# An antibody Fv against a NifX-family protein

The target is a predicted Fe-Mo cluster-binding protein of the NifX family from Bacillota, possibly a single domain of it.

Target sequence: MRVGFASTDGIVINEHFGHAKYWEIYDIGTELSLVETRMVRAGCNCHDPSLFEEMLNVLSDCKALFVSKIGKEAAQFVAQKGIRIFEAAGDIEEIGRVIIEQEILDEVT

Starting Fv: VH: QVQLVQSGAEVKKPGASVKVSCKASGYTFKFHYINWVRQAPGQGLEWMGLIDVGFEITNYAQKLQGRVTMTTDTSTSTAYMELRSLRSDDTAVYYCARGNLYTLGAYWGQGTLVTVSS VL: DIQMTQSPSSLSASVGDRVTITCKASQNINSYLGWYQQKPGKAPKRLIYSASKLSSGVPSRFSGSGSGTEFTLTISNLQPEDFATYYCQQSYSYPYTFGQGTKLEIK

Structure prediction before any mutation:
């Protein structure tokens, strides 16, 4: 299962969906494994549907995304593309443990 | 220990409303979905809808659209299902279940009997 | 809406038997299928998710198979506690739908 975390420092989830330029890409199984950092062209306008489409194309292999903030309409748009979106803050490692322990992404995939 | 504890049985007249509560514990409430499922006496299971707790994004069965409202209170880890304009064929046991996008859920509340009679 | 059709509607078997219950979807649901057991007066219990994955704490005599439109629940070495009604349920698209149920009676 592949997951993206919006982060400016690679340690904490700290970016709004519409402003997130850097994404920490992890594979989740029995543990959390870093794959790479990806860069997307992020604008300061989280209402632009064409920007959402471009970002989601870069992140298309991710089944879930974690951001510090996203508007409800944008969250619905992401969900309609088959990607689960979460608002979370804090350490990527701590959130990763919650994902595994609570089977949040445990799944049909 | 994941638990879902529902409010008690209710008796209602046609045209009234009912609001069933489902208090969750033992997990991160906002990261999961809550499904609502009902079962009329002697009949099968009927999915009513779900709520993405973190965003309060809902999806209702079309036959219930306009009569049902699903909400949450994250400060008390409680989900609510309100069914309005009750009819006698709304008599059923109402269940909440913790799910995700892909599965309805392994954890169920104990059920709430709602009886609608004149 | 995706219709889920179970067969048989009811079934009688003896302790130790192997039984199968079939569920057909009206369109492709990939593997987005669950199996639920319900005893009188109790909430449903999930047995199988993702068509074939056994839920935690469920005995290994329960197994699921299939994909697409046709699915099977198999109970091997039937036990007295397996007397219940069984439902399949698709989670491929809204509205989520259940089969009509299969009542399993122990002889």
């Amino acid at each position: 299962m592949r997951v993206g975390f919006a982060s400016t420092d690679g340690i904490v989830i700290n970016e709004h969906f519409g402003h997130a330029k850097y994404w920490e890409i992890y594979d989740i199984g029995t543990e959390l494994s870093l794959v790479e950092t990806r860069m997307v062209r992020a604008g300061c306008n989280c209402h632009d549907p064409s920007l959402f489409e471009e970002m989601l194309n870069v992140l298309s292999d991710c089944k879930a995304l974690f951001v510090s903030k996203i508007g409800k309409e944008a969250a619905q748009f992401v969900a309609q593309k088959g990607i689960r979106i979460f608002e979370a803050a804090g350490d990527i490692e701590e959130i990763g443990r919650v994902i595994i322990e609570q089977e949040i992404l445990d799944e049909v995939t | 220990q994941v638990q879902l504890v529902q409010s008690g049985a209710e008796v209602k007249k046609p045209g009234a409303s009912v609001k069933v509560s489902c208090k969750a514990s033992g997990y991160t409430f906002k990261f999961h979905y809550i499904n609502w499922v009902r079962q009329a006496p002697g009949q099968g299971l009927e999915w009513m809808g779900l709520i993405d707790v973190g965003f309060e994004i809902t999806n209702y069965a079309q036959k219930l659209q306009g009569r049902v409202t699903m909400t949450t209170d994250t400060s008390t880890s409680t989900a609510y299902m309100e069914l309005r304009s009750l009819r006698s064929d709304d008599t059923a046991v109402y269940y909440c279940a913790r799910g995700n996008l892909y599965t309805l859920g392994a954890y169920w509340g104990q059920g709430t009997l709602v009886t609608v009679s004149s | 809406d995706i219709q889920m059709t179970q067969s048989p509607s009811s079934l009688s078997a003896s302790v130790g038997d192997r039984v199968t219950i079939t569920c057909k979807a009206s369109q492709n649901i990939n593997s987005y299928l669950g199996w639920y057991q319900q005893k009188p007066g109790k909430a449903p219990k999930r047995l199988i998710y993702s068509a074939s994955k056994l839920s935690s704490g469920v005995p290994s005599r329960f197994s699921g198979s299939g994909s697409g439109t046709e699915f099977t629940l198999t109970i091997s070495n039937l036990q007295p506690e397996d007397f219940a009604t069984y439902y399949c349920q698709q989670s491929y698209s809204y509205p989520y739908t259940f089969g009509q149920g299969t009542k399993l009676e122990i002889k």

The site spans the target's strand residues R84 to A88, helical residues such as K72, A75, V98 and Q102, and the C-terminal stretch beyond them. Binder residues are marked heavy or light and numbered sequentially along each chain. Every structure and outcome here is computed, and none has been tested at the bench. Each variant is compared with the parent, the best design up to that point.

## The heavy-chain loops

The first change is heavy D52→Y in CDR-H2, where the aspartate has no steady target contact. Benchmarked against the parent, the variant ranks lower for predicted binding. It has no reliable pose, so the cause is open, though a large ring may crowd the loop.

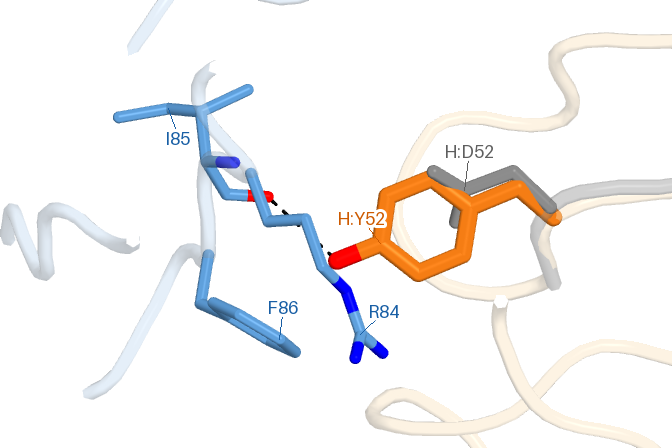
Heavy D52→Y near target R84, I85 and F86, with the old side chain gray, the new one orange and target residues blue. The close-ups each come from a single predicted structure, whose polar contacts are dashed; a bond that most other predictions lack is treated as absent in the text.

Heavy Y27→E in CDR-H1 comes paired with heavy Y102→F in CDR-H3. The first tyrosine grazes target Q102, and the second rests on target E107 and V108. The pair's predicted effect on binding is unfavorable. The variant cannot be placed with confidence, and neither change can be blamed alone.

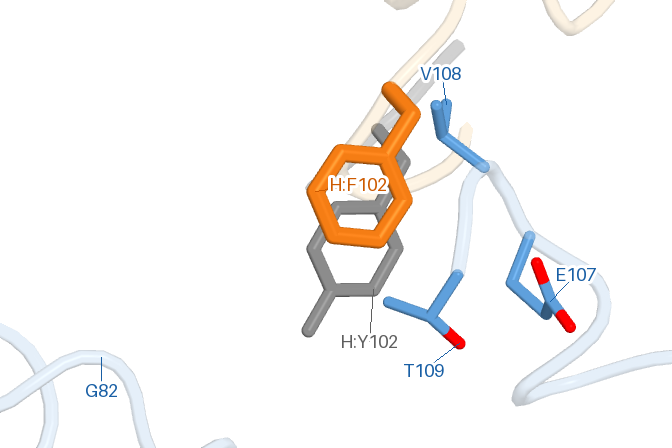
Heavy Y102→F, overlaid on the parent's pose, near target E107, V108 and T109.

In CDR-H1, heavy H32→L replaces a histidine that hydrogen-bonds to target Q102. Introduce it and what you get is a decline in predicted binding. No dependable pose emerges. Leucine lacks both the polar atoms and the flat ring of histidine, and either loss could matter.

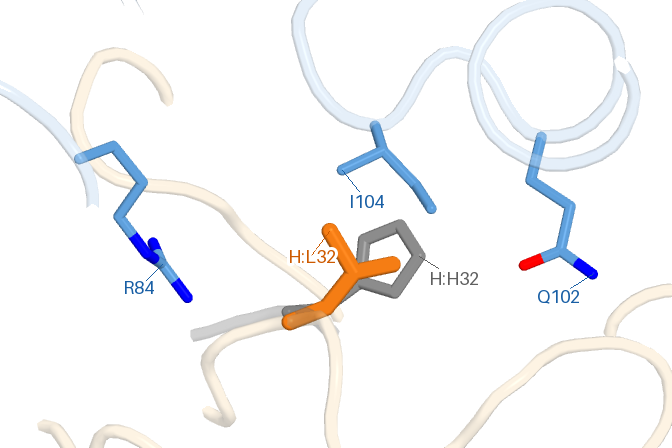
Heavy H32→L near target R84, Q102 and I104.

Changes: heavy T28→Y and heavy Y33→E, both in CDR-H1. The threonine hydrogen-bonds to target Q102 through backbone and side chain, while the tyrosine lies against target R84. Modelled hold on the target: looser. Glutamate could in principle pair with arginine, but the pose is too uncertain to show it, and the two effects cannot be separated.

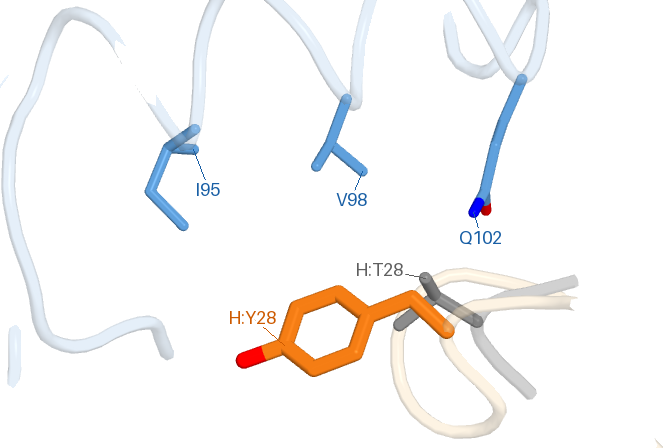
Heavy T28→Y near target I95, V98 and Q102.

The next variant combines heavy F31→Y with heavy Y33→G. The phenylalanine sits among target F86, A88, V98 and I104, its backbone bonded to target R84, which the tyrosine also touches. Together the changes weaken predicted binding, and the pose is again unresolved. Adding a hydroxyl at a greasy patch and removing a nearby ring are both plausible costs. The starting design remains the parent.

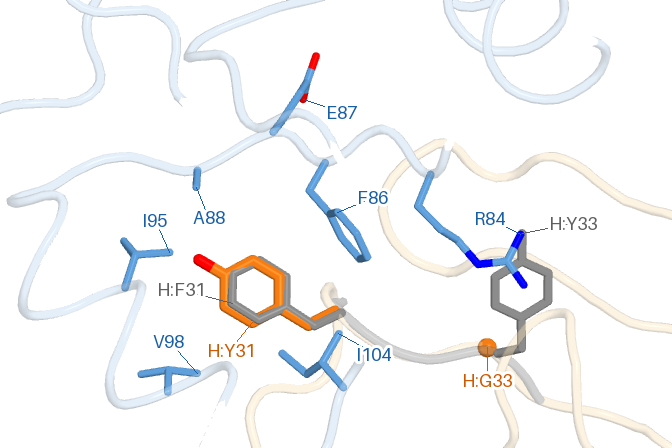
Heavy F31→Y and Y33→G near target R84, F86, A88, V98 and I104.

## CDR-H3 and the target's tail

Heavy Y102→A and heavy T103→I arrive together. The tyrosine covers target E107 and V108, and the threonine has no lasting contact. This variant ranks above the parent for predicted binding, and both changes carry forward. Heavy A102 only brushes target V108, while heavy I103 packs against target D106 and E107. Shifting bulk one position along may fit the tail better, but neither change is tested alone.

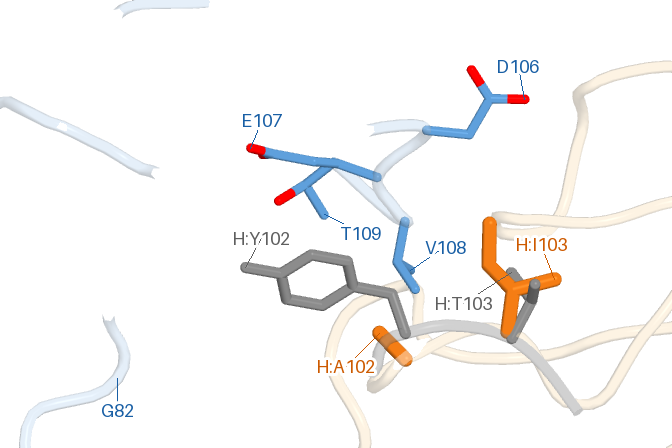
Heavy Y102→A and T103→I near target D106, E107 and V108.

## Around target I104 and R84

Heavy H32→F alters a histidine that, in this parent, bonds to target Q102 and leans on target I104. The computed effect on binding is favorable, making this the new parent. Phenylalanine gives up the hydrogen bond but stays against I104, and light R46 gains a salt bridge to target E107. Leucine fared worse here, albeit in an earlier parent, so a flat ring seems to matter more than greasiness alone.

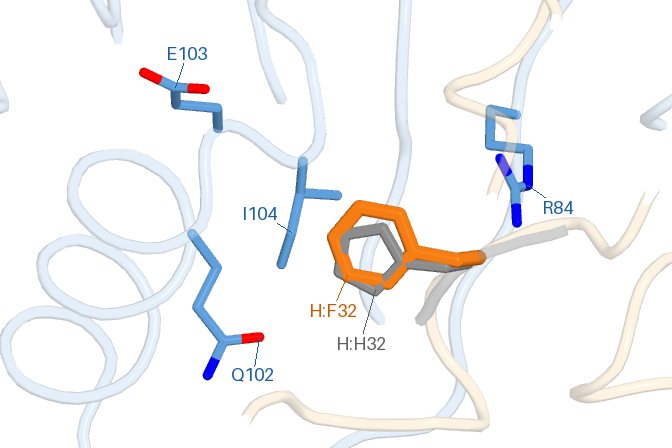
Heavy H32→F near target Q102 and I104.

Heavy F31→Y now appears by itself. The phenylalanine touches target F86, A88 and I104, with its backbone bonded to target R84. Make the change and predicted binding declines, so phenylalanine stays. Tyrosine keeps the backbone bond and the contacts with F86 and I104, but trades A88 for V98. Its hydroxyl probably suits this nonpolar patch poorly, consistent with the earlier paired variant.

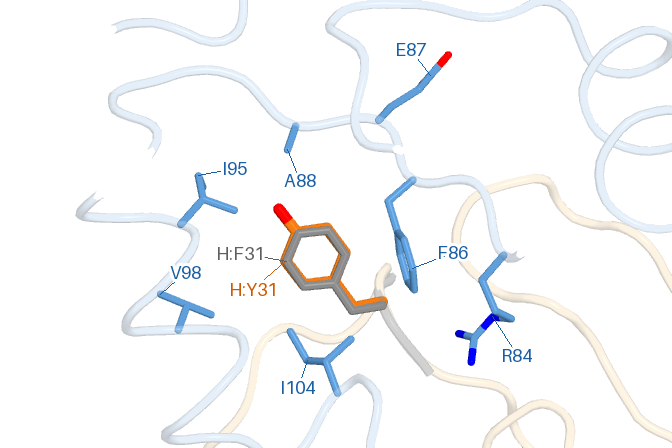
Heavy F31→Y near target F86, A88, V98 and I104.

Change: heavy L101→P in CDR-H3, where leucine scarcely reaches target R84. Modelled hold on the target: tighter, and the variant becomes the parent. Proline packs against R84, although that arginine loses its contact with heavy Y33 and its bond to the heavy F31 backbone. Proline restricts the backbone and may hold the loop in a shape that suits the target.

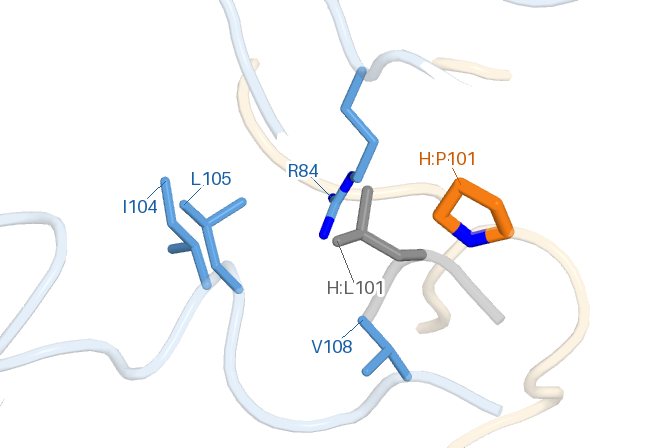
Heavy L101→P near target R84, I104 and V108.

## The flanks of the site

Heavy E56→T alters a CDR-H2 residue that bonds to target K72 through its backbone. It leaves predicted binding about as it is, and the parent stands. Threonine makes the same bond, which needs no particular side chain.

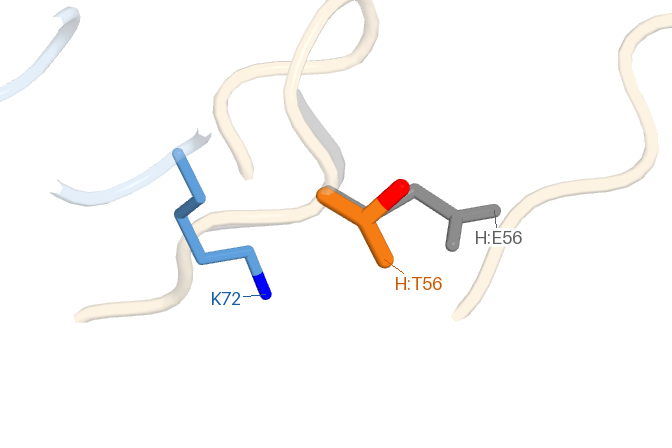
Heavy E56→T beside target K72.

Heavy I103→R replaces the isoleucine now resting on target E107 and V108. Against the parent, the variant ranks lower for predicted binding and is dropped. Arginine instead packs on target D106 and forms a salt bridge with it. An exposed charge pair often gains little over contact with water, and it apparently does not repay the lost packing.

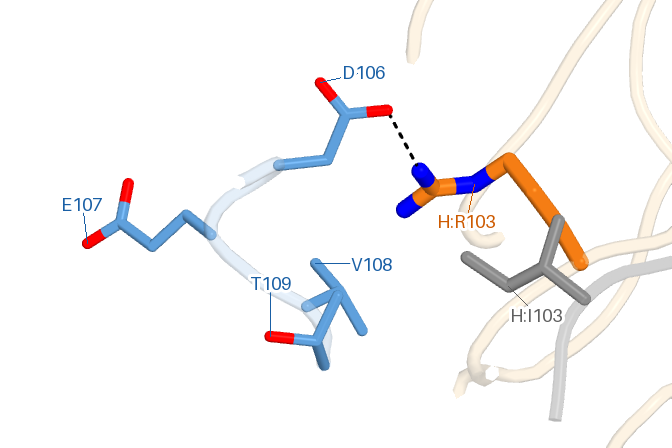
Heavy I103→R near target D106, E107 and V108.

In CDR-L2, light S50→L removes a hydroxyl that bonds to target T109. The computed effect on binding is essentially null, so serine stays. Leucine lies against T109, perhaps an even exchange of polar for nonpolar contact.

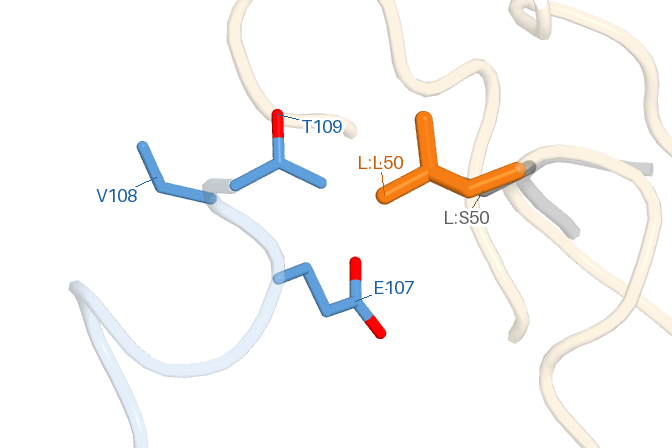
Light S50→L near target V108 and T109.

Heavy T28→S takes a methyl group from the threonine that bonds to target Q102. Introduce it and the result is a large fall in predicted binding, so the parent is kept. Serine preserves the bonding to Q102. However, heavy K30 loses its bond to the target E87 backbone and heavy F31 loses target V98, while heavy F55 gains target F86. The methyl may help seat CDR-H1, though these shifts do not clearly explain so large a drop.

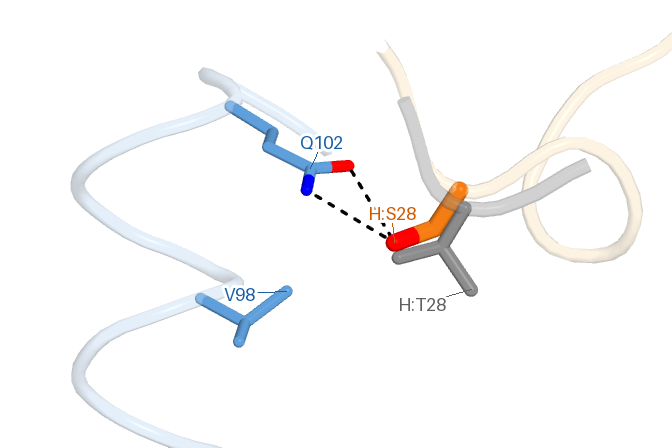
Heavy T28→S near target V98 and Q102.

Change: light S50→A, at the serine bonded to target T109. Modelled hold on the target: neither clearly tighter nor looser, and the change is not retained. Alanine touches target V108, and heavy F32 picks up contact with target Q102. As with leucine, the serine's hydrogen bond looks dispensable.

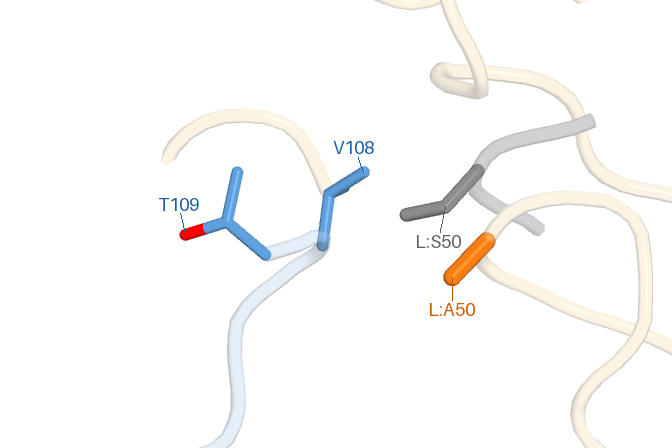
Light S50→A near target V108 and T109.

Heavy E56→G strips the side chain from the residue whose backbone bonds to target K72. Predicted binding stays roughly level, and the parent is unchanged. Glycine only skims K72, while heavy F32 again gains target Q102. Taken with the threonine variant, this suggests the position contributes little.

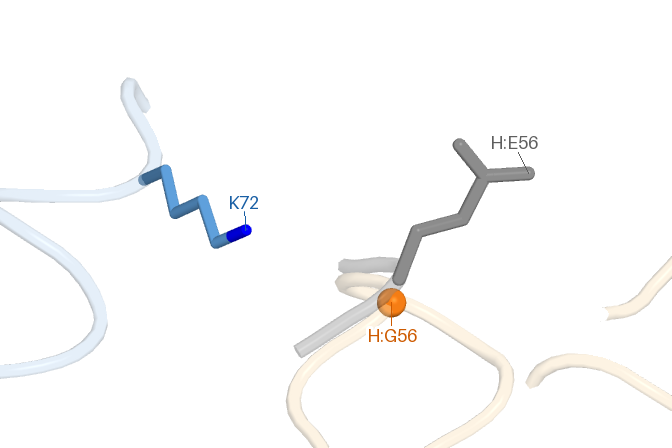
Heavy E56→G beside target K72.

## The whole interface

The best design carries heavy H32→F, L101→P, Y102→A and T103→I. Its predicted binding ranks far above the start, with moderate confidence in the modelled interface.

Final Fv: VH: QVQLVQSGAEVKKPGASVKVSCKASGYTFKFFYINWVRQAPGQGLEWMGLIDVGFEITNYAQKLQGRVTMTTDTSTSTAYMELRSLRSDDTAVYYCARGNPAILGAYWGQGTLVTVSS VL: DIQMTQSPSSLSASVGDRVTITCKASQNINSYLGWYQQKPGKAPKRLIYSASKLSSGVPSRFSGSGSGTEFTLTISNLQPEDFATYYCQQSYSYPYTFGQGTKLEIK

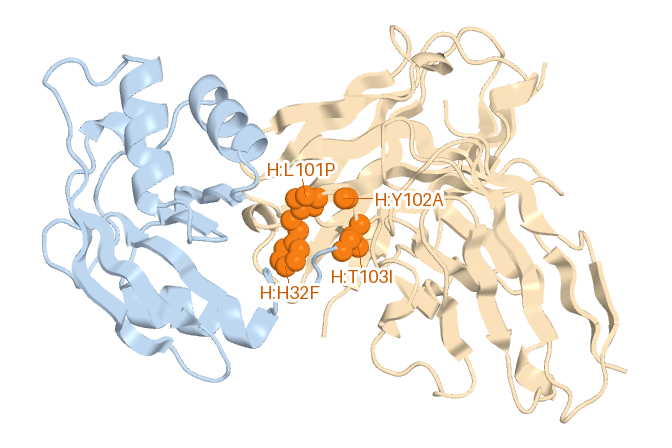
The final complex, with the target pale blue, the binder pale orange and side chains that differ from the start as orange spheres.

The predictions favor phenylalanines at heavy 31 and 32 against the nonpolar patch of target F86, A88, V98 and I104, with threonine at heavy 28 bonding to target Q102. In CDR-H3 they favor proline at heavy 101 against target R84, then the alanine–isoleucine pair, with heavy I103 on target E107 and V108.

Heavy F55 and I57 cover the flank around target I70, K72 and A75, and light R46 pairs with target E107, though none of these binder positions is varied. Heavy 56 and light 50 tolerate the replacements tried.

The predictions disfavor serine at heavy 28, tyrosine at heavy 31 or 52, leucine at heavy 32 and arginine at heavy 103. Overall, they suggest that well-fitted packing matters more to this target than added polar contacts.